Mutations in a minibinder against an EthD domain-containing protein

The target was an EthD domain-containing protein from Burkholderiales.

Target sequence: MSTLSAIADVKQADSILIHQPGVLFVMNDVPKGMEEEFTRWYHEEHLVERLALPGFLRARRYRSVDGQPNYMVVYDCQTVEVLRSAPYRQRLADPSPWTKKIMPHFLNMERSACRETWSSGMGTGGAAIVAHCKPIHGREEDARRFIREEFGPRLMRNACNVRIALWETDPAVTNVANVERELRPAADMVADWVLFIESTDLGQVALALHSQVMEGEGARTGLLLGSWLRYQLIYENRASGTPCR

Starting binder sequence: MKTKKEEIKEILKEILRAALEEGDEEKVLELAKKFPKFTPEEIAEGFRELREELIKKGQYRPAIISIFKDGKELVLYMDPEYENAVEIKPLKK

In silico complex, binder last:
Amino acid sequence: MSTLSAIADVKQADSILIHQPGVLFVMNDVPKGMEEEFTRWYHEEHLVERLALPGFLRARRYRSVDGQPNYMVVYDCQTVEVLRSAPYRQRLADPSPWTKKIMPHFLNMERSACRETWSSGMGTGGAAIVAHCKPIHGREEDARRFIREEFGPRLMRNACNVRIALWETDPAVTNVANVERELRPAADMVADWVLFIESTDLGQVALALHSQVMEGEGARTGLLLGSWLRYQLIYENRASGTPCR
Amino acid sequence: MKTKKEEIKEILKEILRAALEEGDEEKVLELAKKFPKFTPEEIAEGFRELREELIKKGQYRPAIISIFKDGKELVLYMDPEYENAVEIKPLKK
Repeated sequence: MSTLSAIADVKQADSILIHQPGVLFVMNDVPKGMEEEFTRWYHEEHLVERLALPGFLRARRYRSVDGQPNYMVVYDCQTVEVLRSAPYRQRLADPSPWTKKIMPHFLNMERSACRETWSSGMGTGGAAIVAHCKPIHGREEDARRFIREEFGPRLMRNACNVRIALWETDPAVTNVANVERELRPAADMVADWVLFIESTDLGQVALALHSQVMEGEGARTGLLLGSWLRYQLIYENRASGTPCR
Repeated sequence: MKTKKEEIKEILKEILRAALEEGDEEKVLELAKKFPKFTPEEIAEGFRELREELIKKGQYRPAIISIFKDGKELVLYMDPEYENAVEIKPLKK
């Protein structure tokens, strides 16, 4: 829950509001016979609808290199609050006929509304290397510090890695009910934290990152790290008039 | 003697710590009361310099800061992927 919303109520009195960037992190599969229509639906209708909403800045689609879920979508939003805003909720309450046809076939759906709480580096890589992770309860700040001061910088020493970000899921925003959610056959999975690395190399970088996995380091660092997943960027689009990001 | 720029940078650092590390809304509001003596342009210059320093040291946190002053919204982008660190726009009715 962001406590910064209350500060906005005083903006007419020389006040301040502080937000972190928002990210909608999505993964899913579809049946193999539907992949072409799923792609057309995203490119021709669904991403256009999302990017027309206030506060959506950029959408990127990825395809898995060697695992599942086979598809990932990352939406950059001005703040996480975009993802419970009235325009967003209204859009989700009235899905198109095409969306009503497609979403019942989603498999292995994961959807997380996140705050981007840390990042390092600049640029967009054609590869995305992604790990689900989780802080040990009560050790959240230790885990953040480990990522920011030790683990992130270590990963970024490899010149192929051009950017890294930490995304922390906002459960209250993620769990807002909507009609689109009810179209999908199973409950969405939800991430705790996500480490997202943009890279220019999927093969060698992924192997190096895996060989550097922190065996037995959870107690020291406060961080439980999942397996690395590798994705290739296949599509990007931006909202009109958006500040460069 | 501190310049206006140095004073602004220190205030912004304290605000960011209070907001992002401490979650202390009262402290953020108290610190924000120090801004009326500065113009939007002075605040923007102090922020640009602070941003460069924090990025160089690897000590920044992603944040979008809106300061509402003199009928304007001053939007400060900490993330280095934003080419323009500062945007000044009129307040929306």

All structures and mutational effects described here were computed, and none was measured in the laboratory.

1. Pro62Glu + Phe68Gln + Glu81Trp was predicted to bind worse than the starting binder, which served as the template until a better candidate replaced it. In the template, loop residue Pro62 rested against target Pro21, Glu116, Thr117 and Trp118, and Phe68 in the first strand shared a backbone hydrogen bond with target Ser15. Binder Glu81, in another loop, formed a salt bridge with target Arg163, which tryptophan cannot do. The candidate could not be placed reliably on the target, and no single mutation could be blamed.

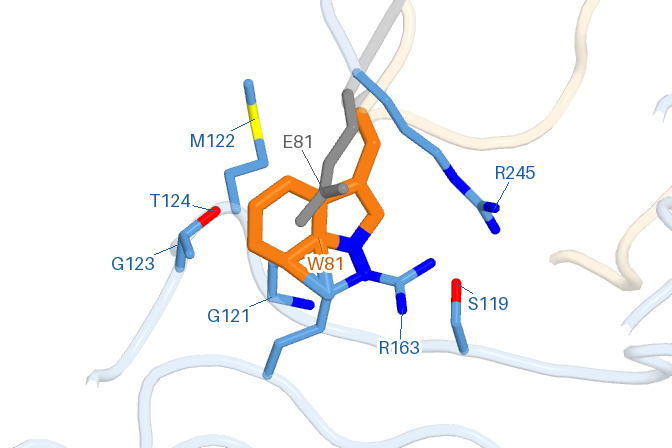
Glu81Trp is shown with the old side chain in gray, the new one in orange, and target residues including Met122, Arg163 and Arg245 in blue. These views use one predicted model apiece and draw its polar contacts as dashes; the description keeps to bonds found in a majority of the models.

2. Ile15Leu + Glu25Gln + Ile64Asn was computed to be unfavorable. Binder Ile15 in the first helix had contacted target Ile16 and Ile18, and Glu25 in the second helix had touched target Thr3. Binder Ile64 had paired its backbone with target His19 and lain against target Gln78. No dependable binding mode emerged, possibly because asparagine suits a strand less well than isoleucine, although that change was not tested alone.

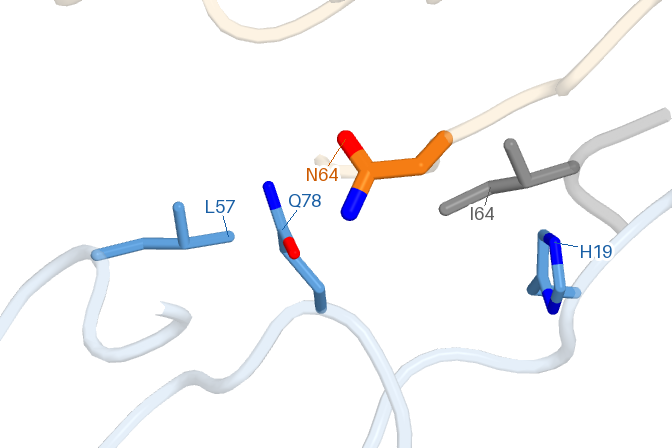
Ile64Asn is shown with target His19, Leu57 and Gln78.

3. Pro36Asp raised computed binding, and this candidate became the template. Neither residue at this site in the binder's second helix made a persistent target contact, so the contacts did not explain the gain. Proline lacks a backbone amide hydrogen, and replacing it may have benefited the helix.

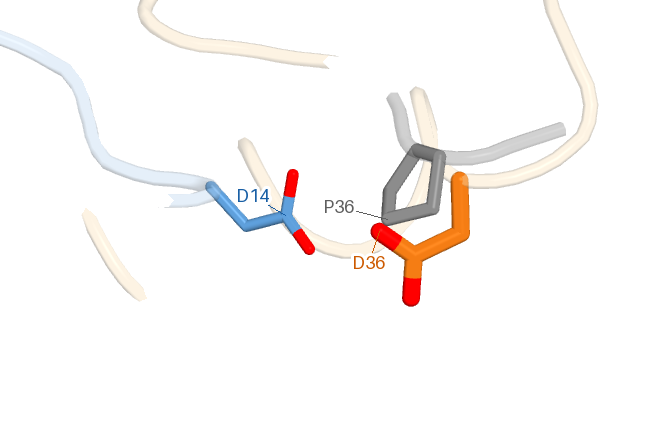
Pro36Asp is shown with target Asp14.

4. Glu73Asn + Tyr77Leu + Tyr82Glu was expected to hurt binding greatly. In the template's second strand, Glu73 hydrogen-bonded to target Ser2 and Tyr77 grazed target Gln78 and Pro243, while loop residue Tyr82 lay against target Arg245. The candidate's position on the target was uncertain. Losing both aromatic rings may have removed support near the target's C-terminus.

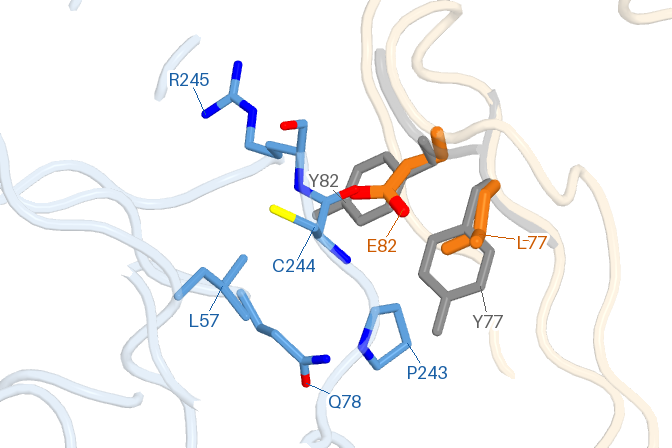
Tyr82Glu and Tyr77Leu are overlaid on the template's pose, with target Gln78, Pro243, Cys244 and Arg245.

5. Ser66Glu was predicted to bind better and was carried forward. This residue in the binder's first strand kept its backbone hydrogen bond to target Leu17, and it now also packed against and hydrogen-bonded to target His19. The longer side chain probably helped by reaching the imidazole ring while leaving the strand pairing intact.

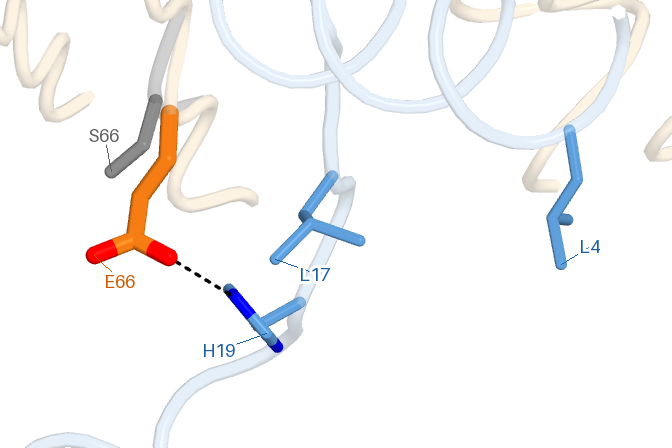
Ser66Glu is shown with target Leu4, Leu17 and His19.

6. With Pro62Tyr + Ile64Leu + Ile67Val, computed binding went down. Binder Leu64 retained the backbone bond to target His19 and Val67 still touched target Ile16, but the binder shifted. Its Tyr62 left the proline's site around target Pro21 and Trp118, packing instead against target Leu57, Arg58 and Asp76 and hydrogen-bonding to Arg58 and Arg238. The large ring may not have fitted the original site, and the new contacts apparently did not compensate.

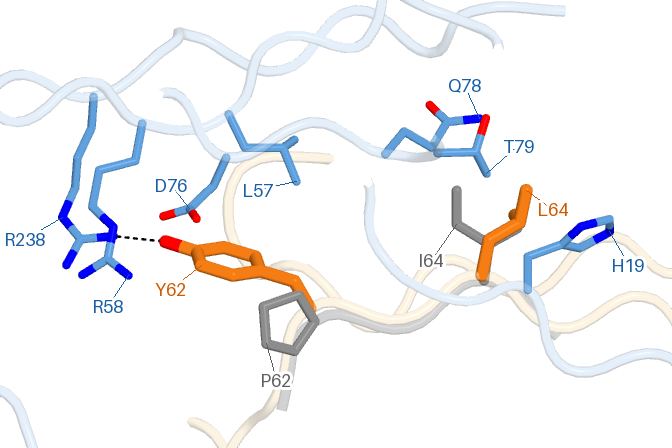
Pro62Tyr and Ile64Leu are shown with target His19, Leu57, Arg58, Asp76 and Arg238, with the template overlaid on the new pose.

7. Pro62Asp + Ile64Tyr + Glu66Gly was computed to be strongly unfavorable, and no reliable complex was obtained. Aspartate put a negative charge where the binder's proline had contacted target Glu116, tyrosine added bulk opposite target His19, and glycine removed the side chain that had bonded to that histidine. Any of these could have contributed, as could the flexibility of glycine within a strand.

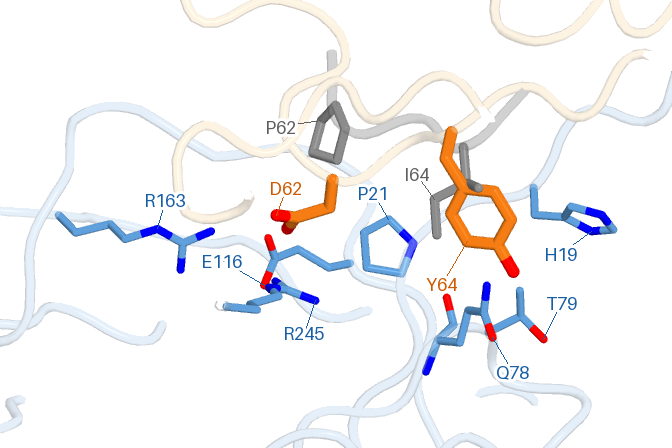
Pro62Asp and Ile64Tyr are overlaid on the template's pose, with target His19, Pro21, Gln78 and Glu116.

8. Glu83Pro left computed binding essentially unchanged, and the template was kept. The glutamate in this binder loop had only brushed target Cys244, and proline made no lasting contact, which suggested that the position contributed little to the interface.

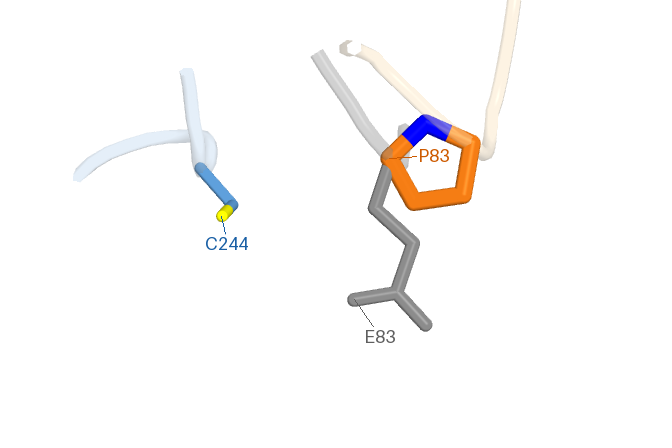
Glu83Pro is shown with target Cys244.

9. Pro62Gly + Glu81Asn was predicted to bind much worse. Binder Gly62 only skimmed target Pro21 and Gln78, while Asn81 exchanged the salt bridge to target Arg163 for a hydrogen bond to target Arg238. The binder moved, and its Asp79 also lost a salt bridge to Arg163. Removing the proline ring and the negative charge together probably loosened both loops' hold on the target.

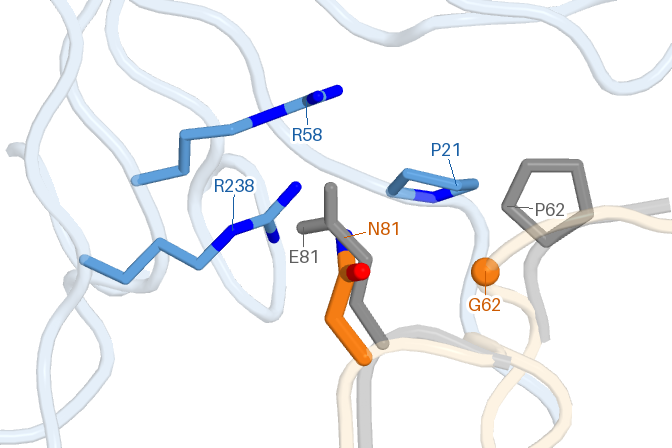
Glu81Asn and Pro62Gly are shown with target Pro21, Arg58 and Arg238, with the template overlaid on the new pose.

10. Glu81Asp was expected to hurt binding. The shorter side chain still formed a salt bridge with target Arg163 and contacted target Arg245, but binder Pro62 lost its backbone hydrogen bond to target Gln20. Since the charge was preserved, the extra reach of glutamate appeared to matter, perhaps by letting both binder loops sit well at once.

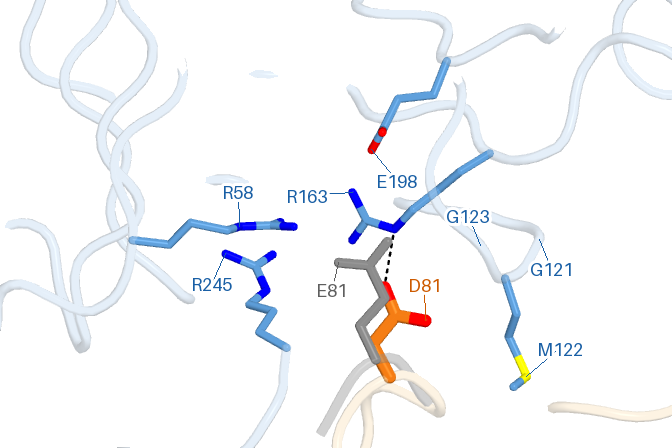
Glu81Asp is shown with target Met122, Gly123, Arg163, Glu198 and Arg245.

11. Phe68Ser sent computed binding sharply down. Binder Phe68 had both packed against target Ser15 and paired with its backbone, whereas the candidate had no well-defined placement. Serine can make the same backbone bond, so the loss pointed to the side chain, whose bulk and preference for strands may have secured this end of the pairing.

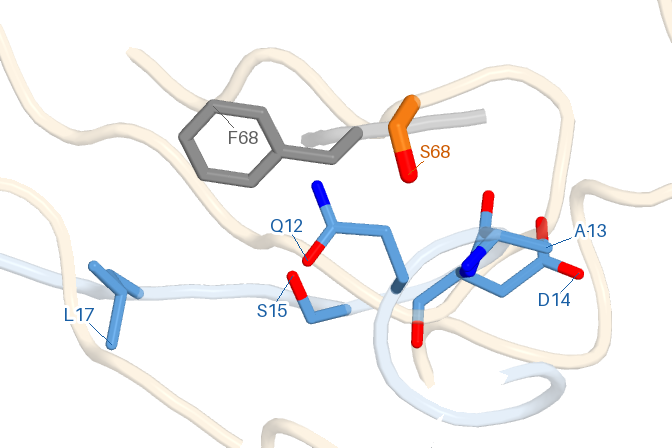
Phe68Ser is overlaid on the template's pose, with target Gln12, Asp14, Ser15 and Leu17.

12. Glu25Lys + Lys56Arg was computed to be favorable, and both mutations entered the template. Binder Glu25 had no stable contact at this stage, whereas Lys25 formed a salt bridge with target Asp14. Binder Leu29 also gained contact with that aspartate, the similarly charged binder Asp36 was no longer close to it, and binder Phe68 reached target Gln12. Position 56, in the binder's third helix, made no steady contact before or after. The charge reversal was thus the likelier cause, though it was not isolated.

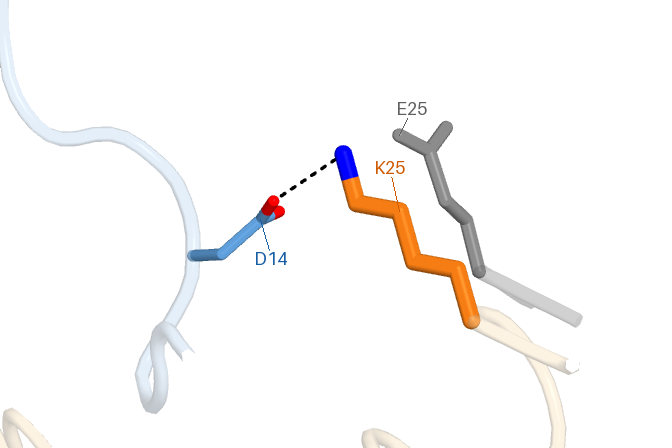
Glu25Lys is shown with target Asp14.

13. Lys69Phe + Lys72Val + Lys93Asn was predicted to bind far worse. None of these lysines, in the binder's first strand, second strand and C-terminus, had consistently engaged the target. Phe69 gained contact with target Leu4, but the hydrogen bonds from binder Pro62 to target Gln20 and from binder Glu81 to target Gly123 disappeared. Other contacts formed elsewhere, and the changes did not readily explain so large a decline.

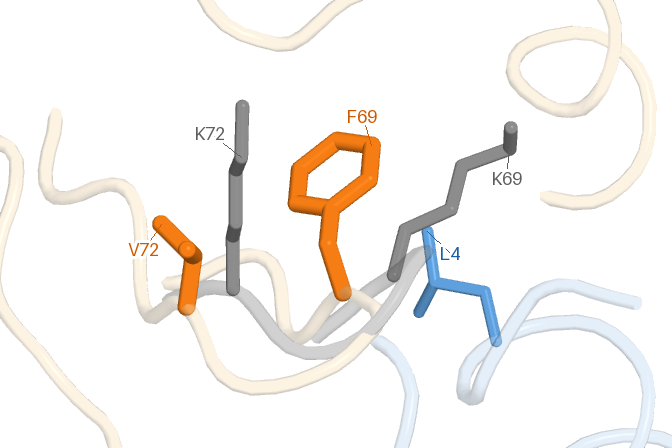
Lys69Phe and Lys72Val are shown with target Leu4.

14. Phe68Lys + Asp70Gly + Tyr82Phe was expected to hurt binding severely. Binder Lys68 kept the backbone bond to target Ser15 but lacked the ring's packing against target Gln12 and Leu17, and loop residue Gly70 only grazed target Asp14. Binder Phe82 contacted target Leu57 instead of Pro243, Cys244 and Arg245. The binder shifted, and its Lys25 lost the salt bridge to target Asp14. The result fitted a role for the Phe68 ring, although the missing tyrosine hydroxyl or a more flexible loop could also have mattered.

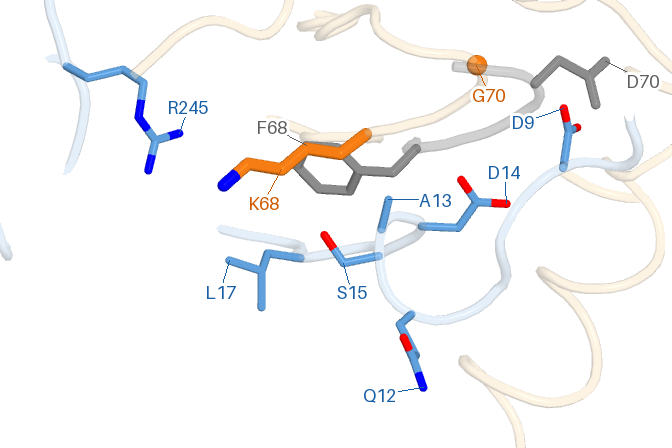
Phe68Lys and Asp70Gly are shown with target Gln12, Asp14, Ser15 and Leu17.

15. For Lys69Phe + Glu81Gln, computed binding went down steeply. Binder Glu81 had formed a salt bridge with target Arg245, touched target Met122 and hydrogen-bonded to the backbone of target Gly123. In the displaced candidate, Gln81 made only glancing contact with target Arg58, Arg163 and Arg245, as did Phe69 with target Lys11. Loss of the charge was a plausible cause, but Lys69Phe had also been present in candidate 13 and could not be excluded.

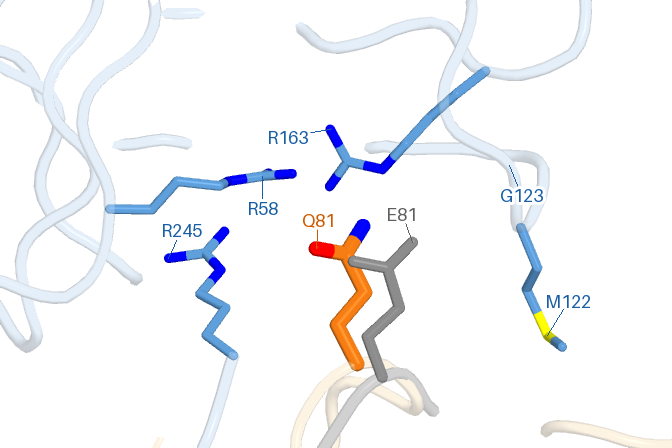
Glu81Gln is shown with target Arg58, Met122, Gly123, Arg163 and Arg245.

16. Ile64Thr + Glu66Asp + Asp79Leu was predicted to bind better and became the template. Binder Thr64, branched near the backbone like isoleucine, preserved the pairing and packing with target His19. Binder Asp66 kept only the backbone bond to target Leu17, giving up hydrogen bonds to target Ser2, Ser5 and His19. In the binder's loop, Asp79 had formed salt bridges with target Arg163 and Arg245 but sat near the like charge of target Glu116, whereas Leu79 touched these residues only lightly. Binder Val28 and Pro62 gained packing against target Ile18 and Glu116, respectively, while binder Lys25 lost its salt bridge. Reduced repulsion and the new packing may have outweighed the lost polar contacts, but no mutation could be credited individually.

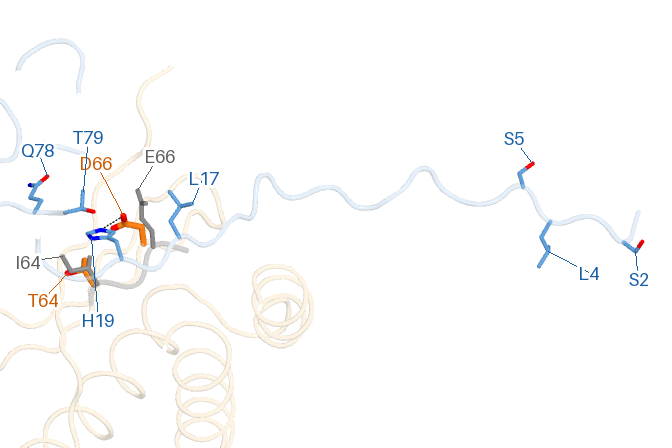
Glu66Asp and Ile64Thr are shown with target Ser2, Ser5, Leu17, His19 and Gln78.

17. Glu81Gln alone was computed to be highly unfavorable. Binder Glu81 had formed salt bridges with target Arg163 and Arg245, whereas Gln81 lay against target Leu57. The binder shifted, losing the contact of its Ile15 with target Ile18 and those of its Leu20 and Pro62 with target Gln20. Because glutamine is nearly the same size as glutamate, the result suggested that the negative charge helped position the whole binder.

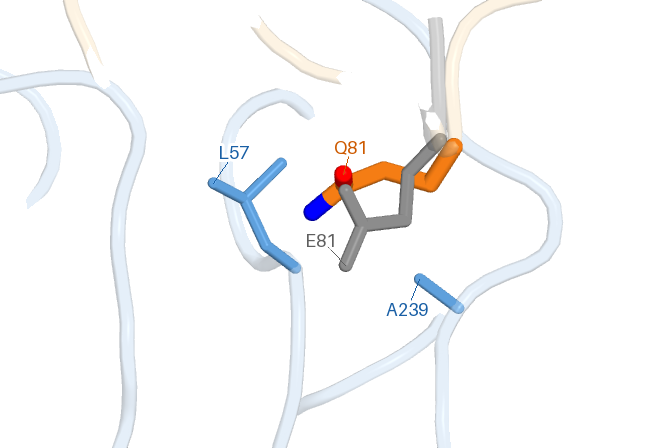
Glu81Gln is shown with target Leu57 and Ala239, with the template overlaid on the new pose.

Candidate 16 was the best design overall. It carried Glu25Lys + Pro36Asp + Lys56Arg + Ile64Thr + Ser66Asp + Asp79Leu, had a confidently modelled interface, and was predicted to bind far better than the starting binder.

Final binder sequence: MKTKKEEIKEILKEILRAALEEGDKEKVLELAKKFDKFTPEEIAEGFRELREELIRKGQYRPATIDIFKDGKELVLYMLPEYENAVEIKPLKK

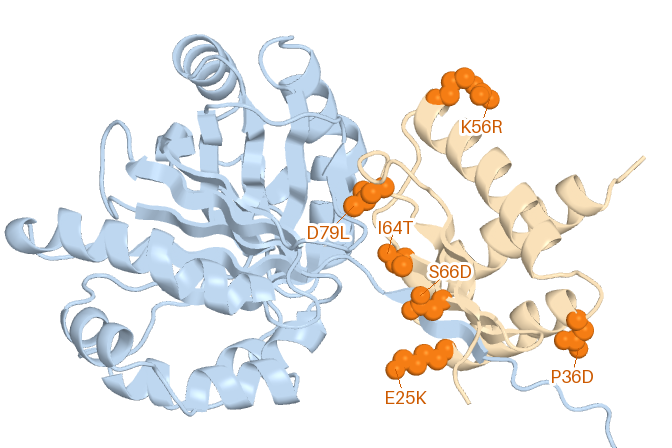
The final complex is shown with the target in pale blue, the binder in pale orange, and side chains that differ from the start as orange spheres.

The predictions favored a binder strand whose positions 64, 66 and 68 paired with the backbone of target His19, Leu17 and Ser15. Isoleucine or threonine at 64, an acidic residue at 66 and phenylalanine at 68 suited this strand. Beside it, binder Ile15, Ala19, Val28, Ala32, Ile65 and Ile67 formed a nonpolar surface over target Ile16 and Ile18, although none was varied alone. Lysine at binder position 25 came with a gain, but its salt bridge was absent from the final model.

In the binder's loops, the clearest predicted preference was for glutamate at 81, with both the charge and the length to engage target Arg163 and Arg245. Evidence from combined mutations also favored keeping Pro62 against target Pro21 and Glu116 to Trp118, and Tyr82 against target Pro243 to Arg245, whereas position 79 did not need a charge. The predictions argued against shortening or neutralizing binder Glu81, exchanging Phe68 for a polar residue and, less directly, replacing Pro62 or Tyr82.